Scientist: How does a small helical binder hold a surface made mostly of greasy side chains, with a few polar groups at its rim? That is the problem posed by this thioredoxin family protein from Ohtaekwangia sp.

The target sequence is: MESLKHVTGIHPGISLQGFSLIYLYTDWCIPCAMMAPVLDNFSKSTNTTVIPVNIEKRPAEASIFEVYDIPTFILFKDAEVVWQHSGIISETTLREIVQSIQKTQ

The 65-residue starting minibinder is: SDEKVDEAMEEIRRLMKEYGFEEFSKEKQEKLIQLLEWVANTKSEFDDELLEYLIAFVRDIVQNQ

Backbone model:
């Protein structure tokens, strides 16, 4: 995804400076429930704001991203999309992605 | 690896039996079966770290009401 220009707005929780991670999920999603401690540990170990968006309870927030697969992760740096992934992911991989982007910018 | 995922699935089945799967609510039984089906269908997505989270997640389910 090259930009957010095709979405209906910018999520207000995204940091204008630094990293933000949008996490799209539902309450009935078993893979999503397993991810909770992964994201907690990631948030504590990095300077990344994690923003969970329940796509069924918060459809207006979710519509910004036009995503159909869950869980889905969208990483922002300085309010620009720099990476996204659908499916489960480890804390270590998330940290490595952030570190890799930091080195190239 | 698929071998490590298979070992984790065997451990999950052992935990289910240890904590009395047959006495769980129908809802909890169905959740655990769906979890095993999901793991079996997505083996390539798991690394060692995610398998550790998976086992801990199942242990919490079987130990709690």
């Amino acid at each position: 995804m090259e930009s957010l220009k095709h979405v209906t707005g910018i999520h207000p929780g995204i940091s204008l400076q630094g990293f933000s991670l949008i996490y799209l999920y539902t309450d009935w999603c078993i893979p999503c429930a397993m991810m909770a401690p992964v994201l907690d540990n990631f948030s504590k170990s990095t300077n990344t704001t994690v923003i969970p968006v329940n796509i069924e309870k918060r459809p207006a927030e979710a519509s910004i991203f036009e995503v159909y697969d869950i869980p889905t992760f969208i990483l922002f740096k300085d309010a620009e999309v720099v990476w996204q992934h659908s499916g489960i992911i480890s804390e270590t991989t998330l940290r490595e992605i952030v570190q890799s982007i930091q080195k190239t910018q | 690896s698929d071998e490590k995922v298979d070992e984790a699935m065997e451990e999950i089945r052992r935990l289910m039996k240890e904590y009395g799967f047959e006495e769980f609510s129908k809802e909890k039984q169905e959740k655990l079966i769906q979890l095993l089906e999901w793991v079996a269908n997505t083996k390539s997505e798991f690394d060692d770290e995610l398998l550790e989270y998976l086992i801990a997640f199942v242990r919490d389910i079987v130990q709690n009401q």

Colleague: The binder's second and third helices face the target's helical stretch from I30 to V38, a loop from G87 to S90, and E91 and T92 just beyond. All structures and binding effects here are computed from a model's assessment of the interface, not measured. Each round edits the parent, the best design so far.

Scientist: We begin with F46I. This phenylalanine, in the loop between those binder helices, rests on target M34 and I88.

Colleague: Predicted affinity falls sharply, and the model finds no convincing pose. Isoleucine is hydrophobic too, but probably lacks the ring's reach.

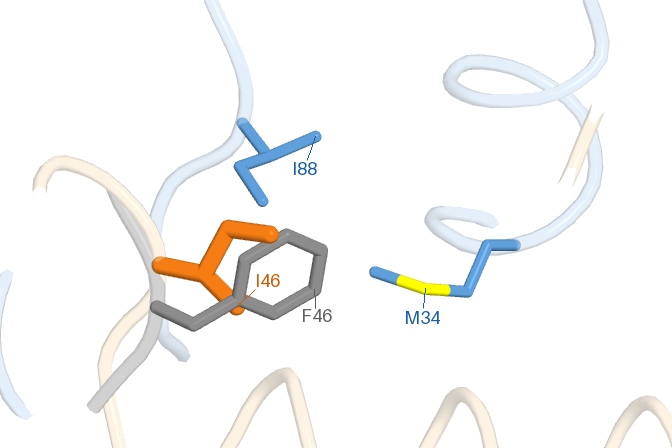
F46I laid onto the parent's pose near target M34 and I88, with the old side chain gray, the new one orange and target residues blue. Each close-up shows one of several predicted models, with close polar atoms joined by dashes; the text follows the consensus of the predictions, so the two can differ.

Scientist: What about L35A, in the second helix, where leucine lies against target I30?

Colleague: The modelled interface deteriorates badly, leaving no reliable pose. A lone methyl group presumably cannot cover I30.

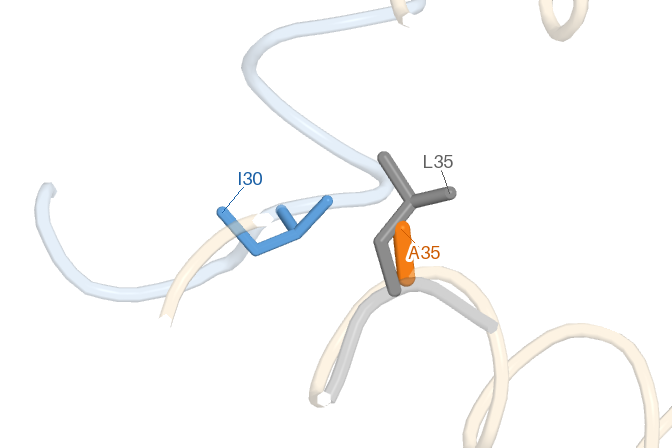
L35A beside target I30.

Scientist: Next come K31Y and E45Q, in the same helix. The lysine grazes target I30, and the glutamate leans on target I88.

Colleague: This pair is predicted to bind better and enters the parent. Y31 settles against I30, while Q45 stays on I88. Added ring packing or the removal of a charge beside a greasy residue could help, but the two edits cannot be separated.

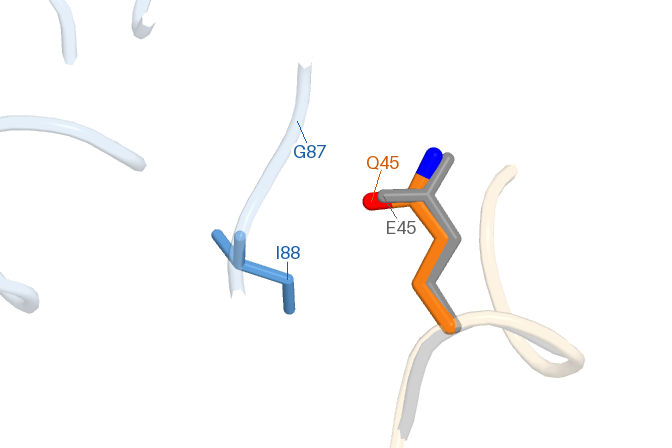
E45Q with target G87 and I88.

Scientist: Now W38V with L54F. The binder's tryptophan spans target I30, P31, M34 and I88, and its third-helix leucine meets M34.

Colleague: Predicted affinity drops steeply, with no trustworthy pose. Valine may leave a hollow, phenylalanine may crowd its neighbors, or both.

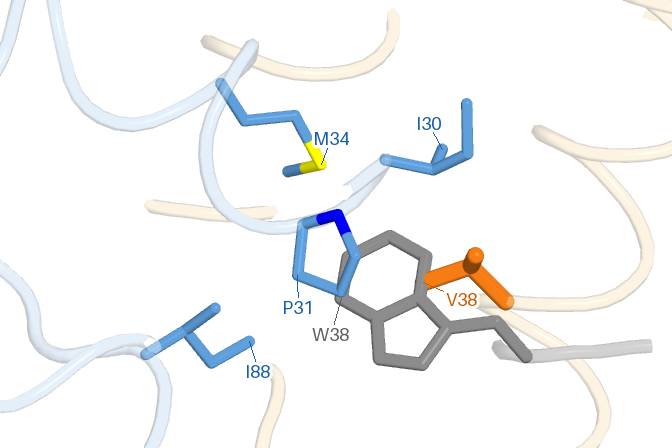
W38V among target I30, P31, M34 and I88.

Scientist: And Y31M with L50N? The tyrosine covers target I30, while the leucine, in the third helix, lies along target I88, I89 and S90.

Colleague: That variant is predicted to bind far worse. M31 still meets I30, and N50 keeps I88 and S90 but loses I89. Burying a polar amide could be costly, though the loss of the tyrosine may also matter.

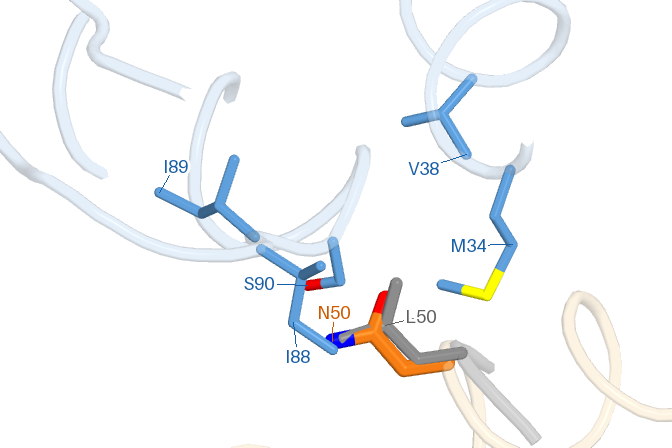
L50N with target M34, V38, I88, I89 and S90.

Scientist: Then there is Q34E, at a second-helix glutamine that only brushes target I30.

Colleague: The modelled interface improves, so the parent gains this edit. Binder E34 now sits against I30, perhaps through its methylene groups. The contacts don't show why an acid would be preferred.

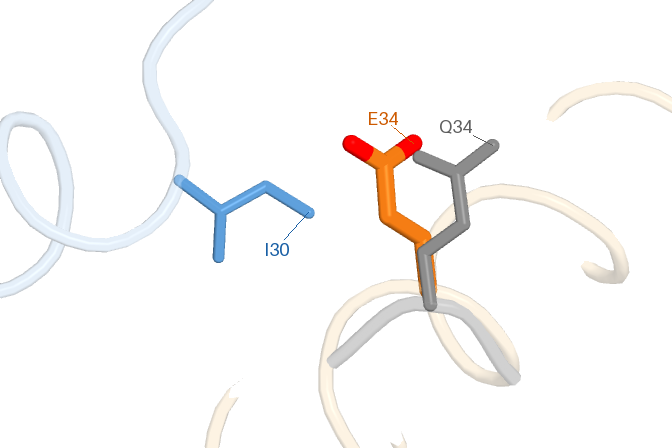
Q34E next to target I30.

Scientist: Suppose we combine Y31F and E34Q, where both current residues touch target I30.

Colleague: There is a large fall in predicted affinity. F31 keeps its contact, but Q34 only skims I30, and binder W38 loses it. Undoing the previous gain probably contributes, and the missing hydroxyl may too.

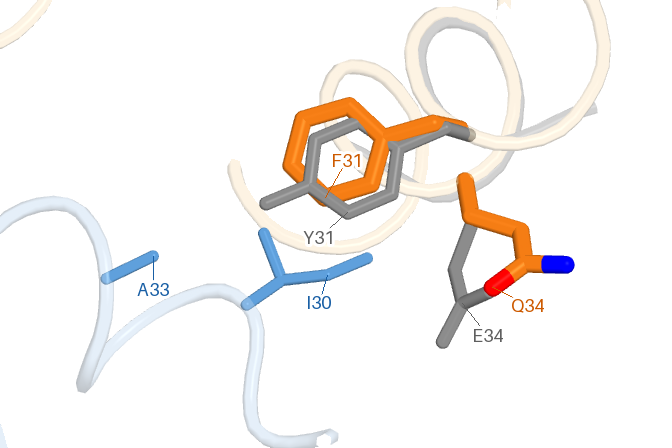
Y31F and E34Q near target I30 and A33.

Scientist: How about Y31I with L50F? Again the tyrosine is on target I30 and the leucine on target I88 through S90.

Colleague: The modelled interface deteriorates severely, and the binder cannot be placed with confidence. Both positions stay hydrophobic, which suggests that shape matters at one or both.

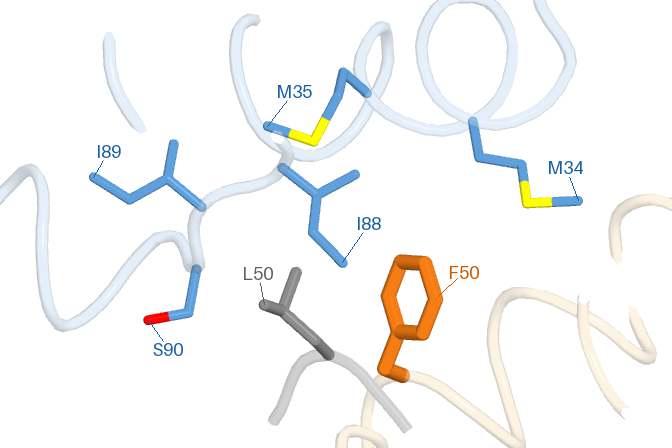
L50F with target M34, M35, I88, I89 and S90.

Scientist: E34R reverses the charge of the binder glutamate lying on target I30.

Colleague: It is predicted to bind worse. Arginine hardly reaches I30, much like glutamine, so glutamate's advantage may lie in its closer fit.

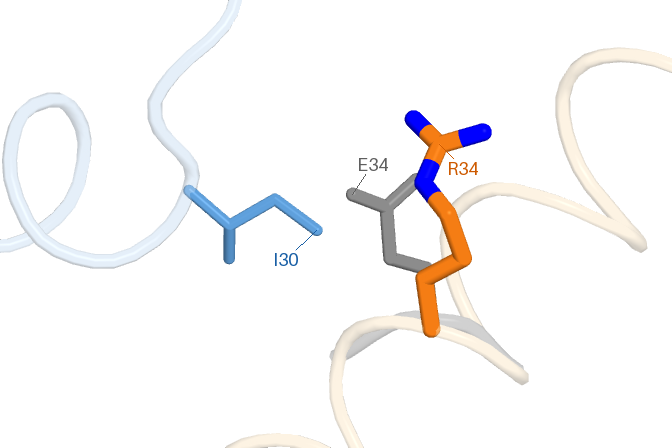
E34R beside target I30.

Scientist: In the third helix we have Y53R. The tyrosine rests on target P37 and V38 and hydrogen-bonds to target N41 and E91.

Colleague: Predicted affinity is about level, and the parent stays. R53 keeps only V38. Elsewhere, binder W38 leaves I30, F46 leaves target M34, and E49 loses its bond to the target's T92 backbone. The tyrosine's hydrogen bonds look dispensable.

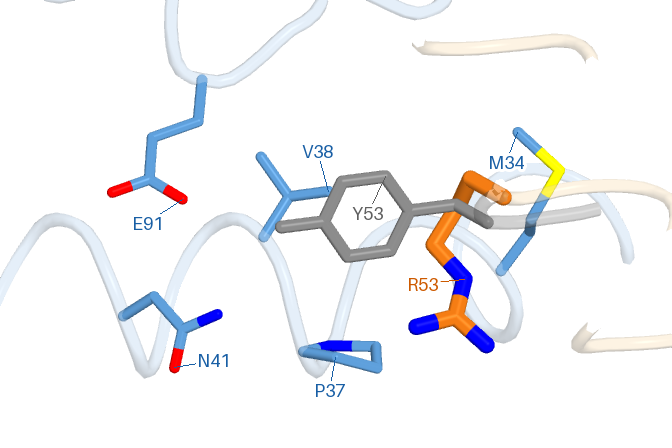
Y53R with target M34, P37, V38, N41 and E91.

Scientist: What does E49N do? This third-helix glutamate touches target S90 and hydrogen-bonds to T92 and to the backbone of E91 and T92, although E91 shares its charge.

Colleague: The variant is predicted to bind much worse and has no dependable pose. A carboxylate suits the exposed backbone NH groups at the start of a helix. The shorter, neutral asparagine probably cannot replace it, even with the repulsion gone.

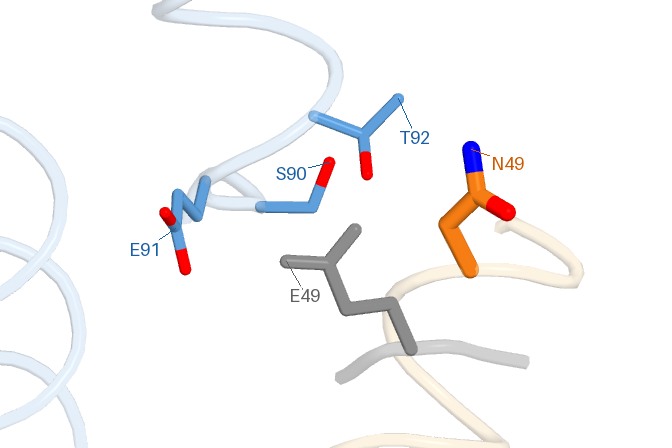
E49N near target S90, E91 and T92.

Scientist: F46I comes up again in the current parent, where the ring still meets target M34 and I88.

Colleague: Once more the modelled interface deteriorates greatly, without a credible pose. The intervening gains apparently cannot make up for the ring.

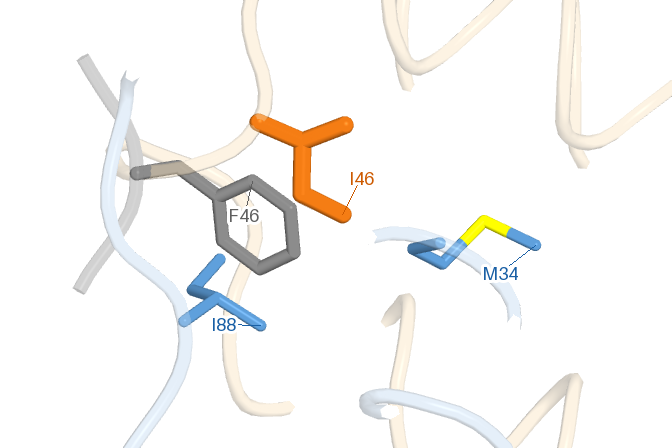
F46I with target M34 and I88.

Scientist: And Q45K, replacing the binder glutamine against target I88?

Colleague: Predicted affinity plunges. Lysine still lies on I88, so the contacts don't explain it. A positive charge may be poorly accommodated here.

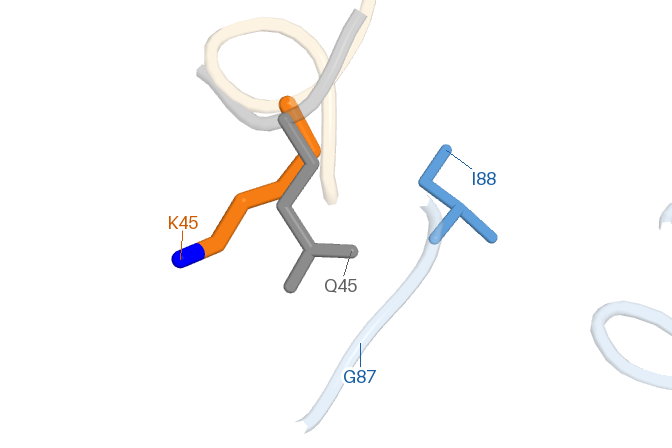
Q45K beside target G87 and I88.

Scientist: Take W38R, at the tryptophan bridging target I30, P31, M34 and I88.

Colleague: That is predicted to bind far worse, with no well-defined pose. Arginine has length, but would bring a charge into a greasy patch that probably needs the broad indole. Here the tryptophan is the only residue changed, so the loss traces to this position.

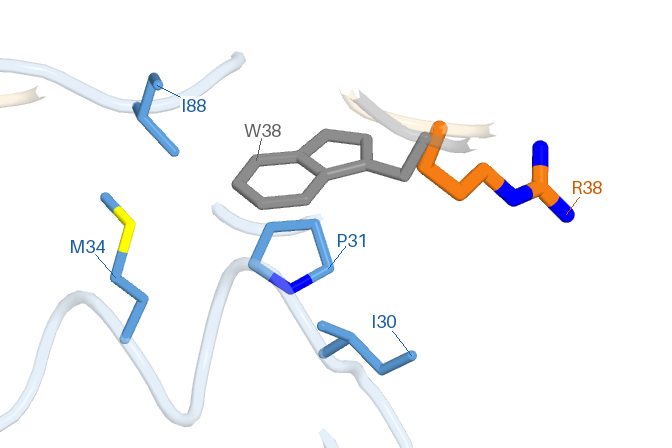
W38R laid onto the parent's pose among target I30, P31, M34 and I88.

Scientist: Now Y53L, at the tyrosine that touches target P37 and V38 and bonds to N41 and E91.

Colleague: Predicted affinity rises, and this becomes the parent. L53 gives up those partners for target M34, while binder W38 loses I30 and F46 loses M34. Compact hydrophobic packing on the methionine seems to outweigh the losses.

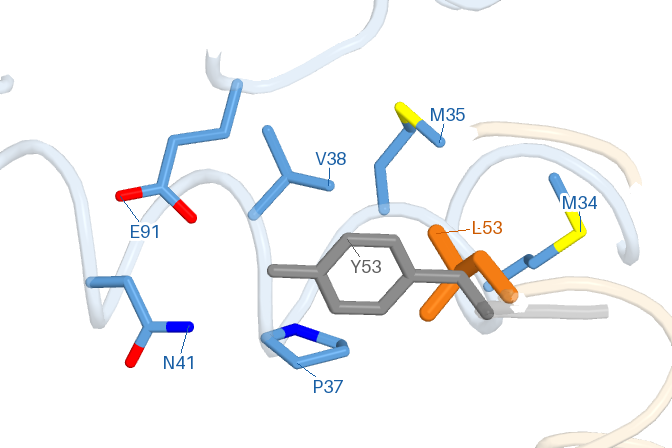
Y53L with target M34, M35, P37, V38, N41 and E91.

Scientist: What of Y31F with L53E, changing the binder residues on target I30 and M34, respectively?

Colleague: The modelled interface deteriorates. F31 stays on I30, and E53 shifts to target V38. Binder W38 regains I30, and F46 and L50 pick up target M34, evidently without compensating. An acid among greasy residues may be at fault, but so may the lost hydroxyl.

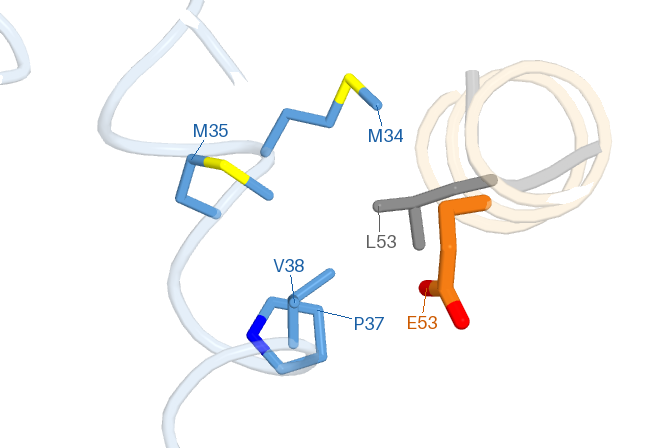
L53E with target M34, M35, P37 and V38.

Scientist: Further along the third helix is F57L, where the ring covers target A33 and M34.

Colleague: It is predicted to bind considerably worse. L57 keeps only A33. Binder F46 and L50 gain target M34, but L53 loses it, binder E34 leaves I30, and E49 loses its T92 backbone bond. The ring may help seat the whole binder.

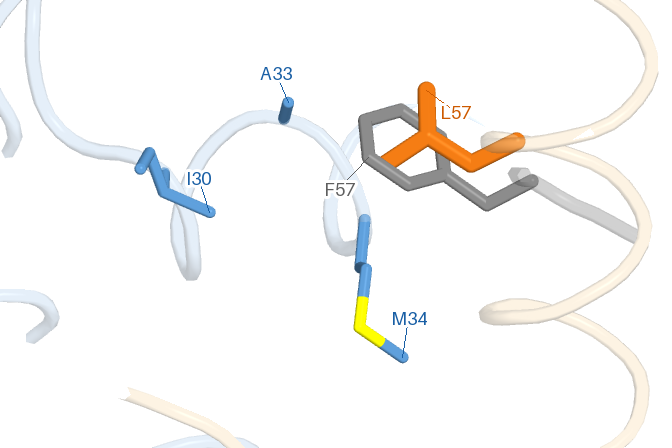
F57L near target I30, A33 and M34.

Scientist: And L53M, swapping the leucine on target M34 for another hydrophobic residue?

Colleague: Predicted affinity falls a long way. M53 moves to target V38, and binder E49 trades its E91 backbone bond for one to S90. Only leucine reaches M34 from here, which may explain its lead, but the contacts don't say why methionine fares so much worse than tyrosine or arginine.

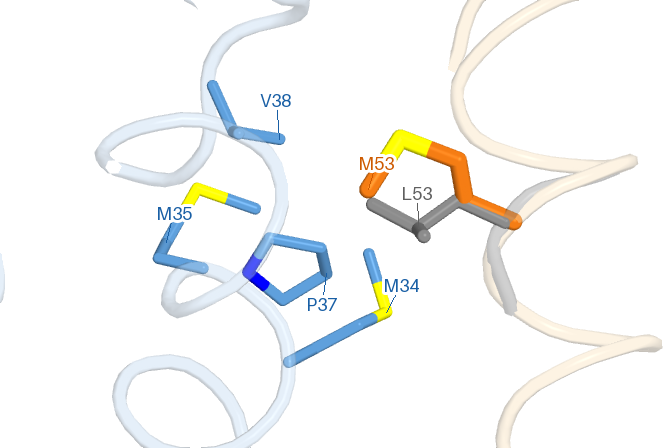
L53M with target M34, M35, P37 and V38.

Scientist: Which design comes out best overall?

Colleague: The one carrying K31Y, Q34E, E45Q and Y53L. It is predicted to bind far better than the start, and its interface is modelled with confidence, including a hydrogen bond from Q45 to the target's I88 backbone.

Its sequence is: SDEKVDEAMEEIRRLMKEYGFEEFSKEKQEYLIELLEWVANTKSQFDDELLELLIAFVRDIVQNQ

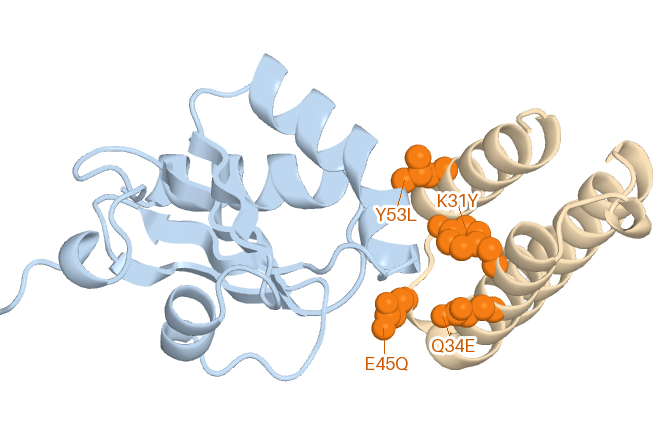
The final complex, with the target pale blue, the binder pale orange and side chains that differ from the start as orange spheres.

Scientist: So what does this target want from a binder?

Colleague: The predictions favor closely fitted hydrophobic cover for target I30, M34 and I88. On the binder, that means broad aromatic rings at W38, F46 and F57, leucine at 35 against I30, and leucine at 53 against M34. Y31, L50 and L54 complete the packing, though they were only changed in pairs, so their individual roles are less certain.

Among polar residues, the predictions favor binder E49 bonding to the start of the target helix at E91 and T92, glutamate at 34, and glutamine at 45. They argue against shrinking the rings or L35, placing a positive charge at 34, 38 or 45, and assuming that one hydrophobic side chain can stand in for another.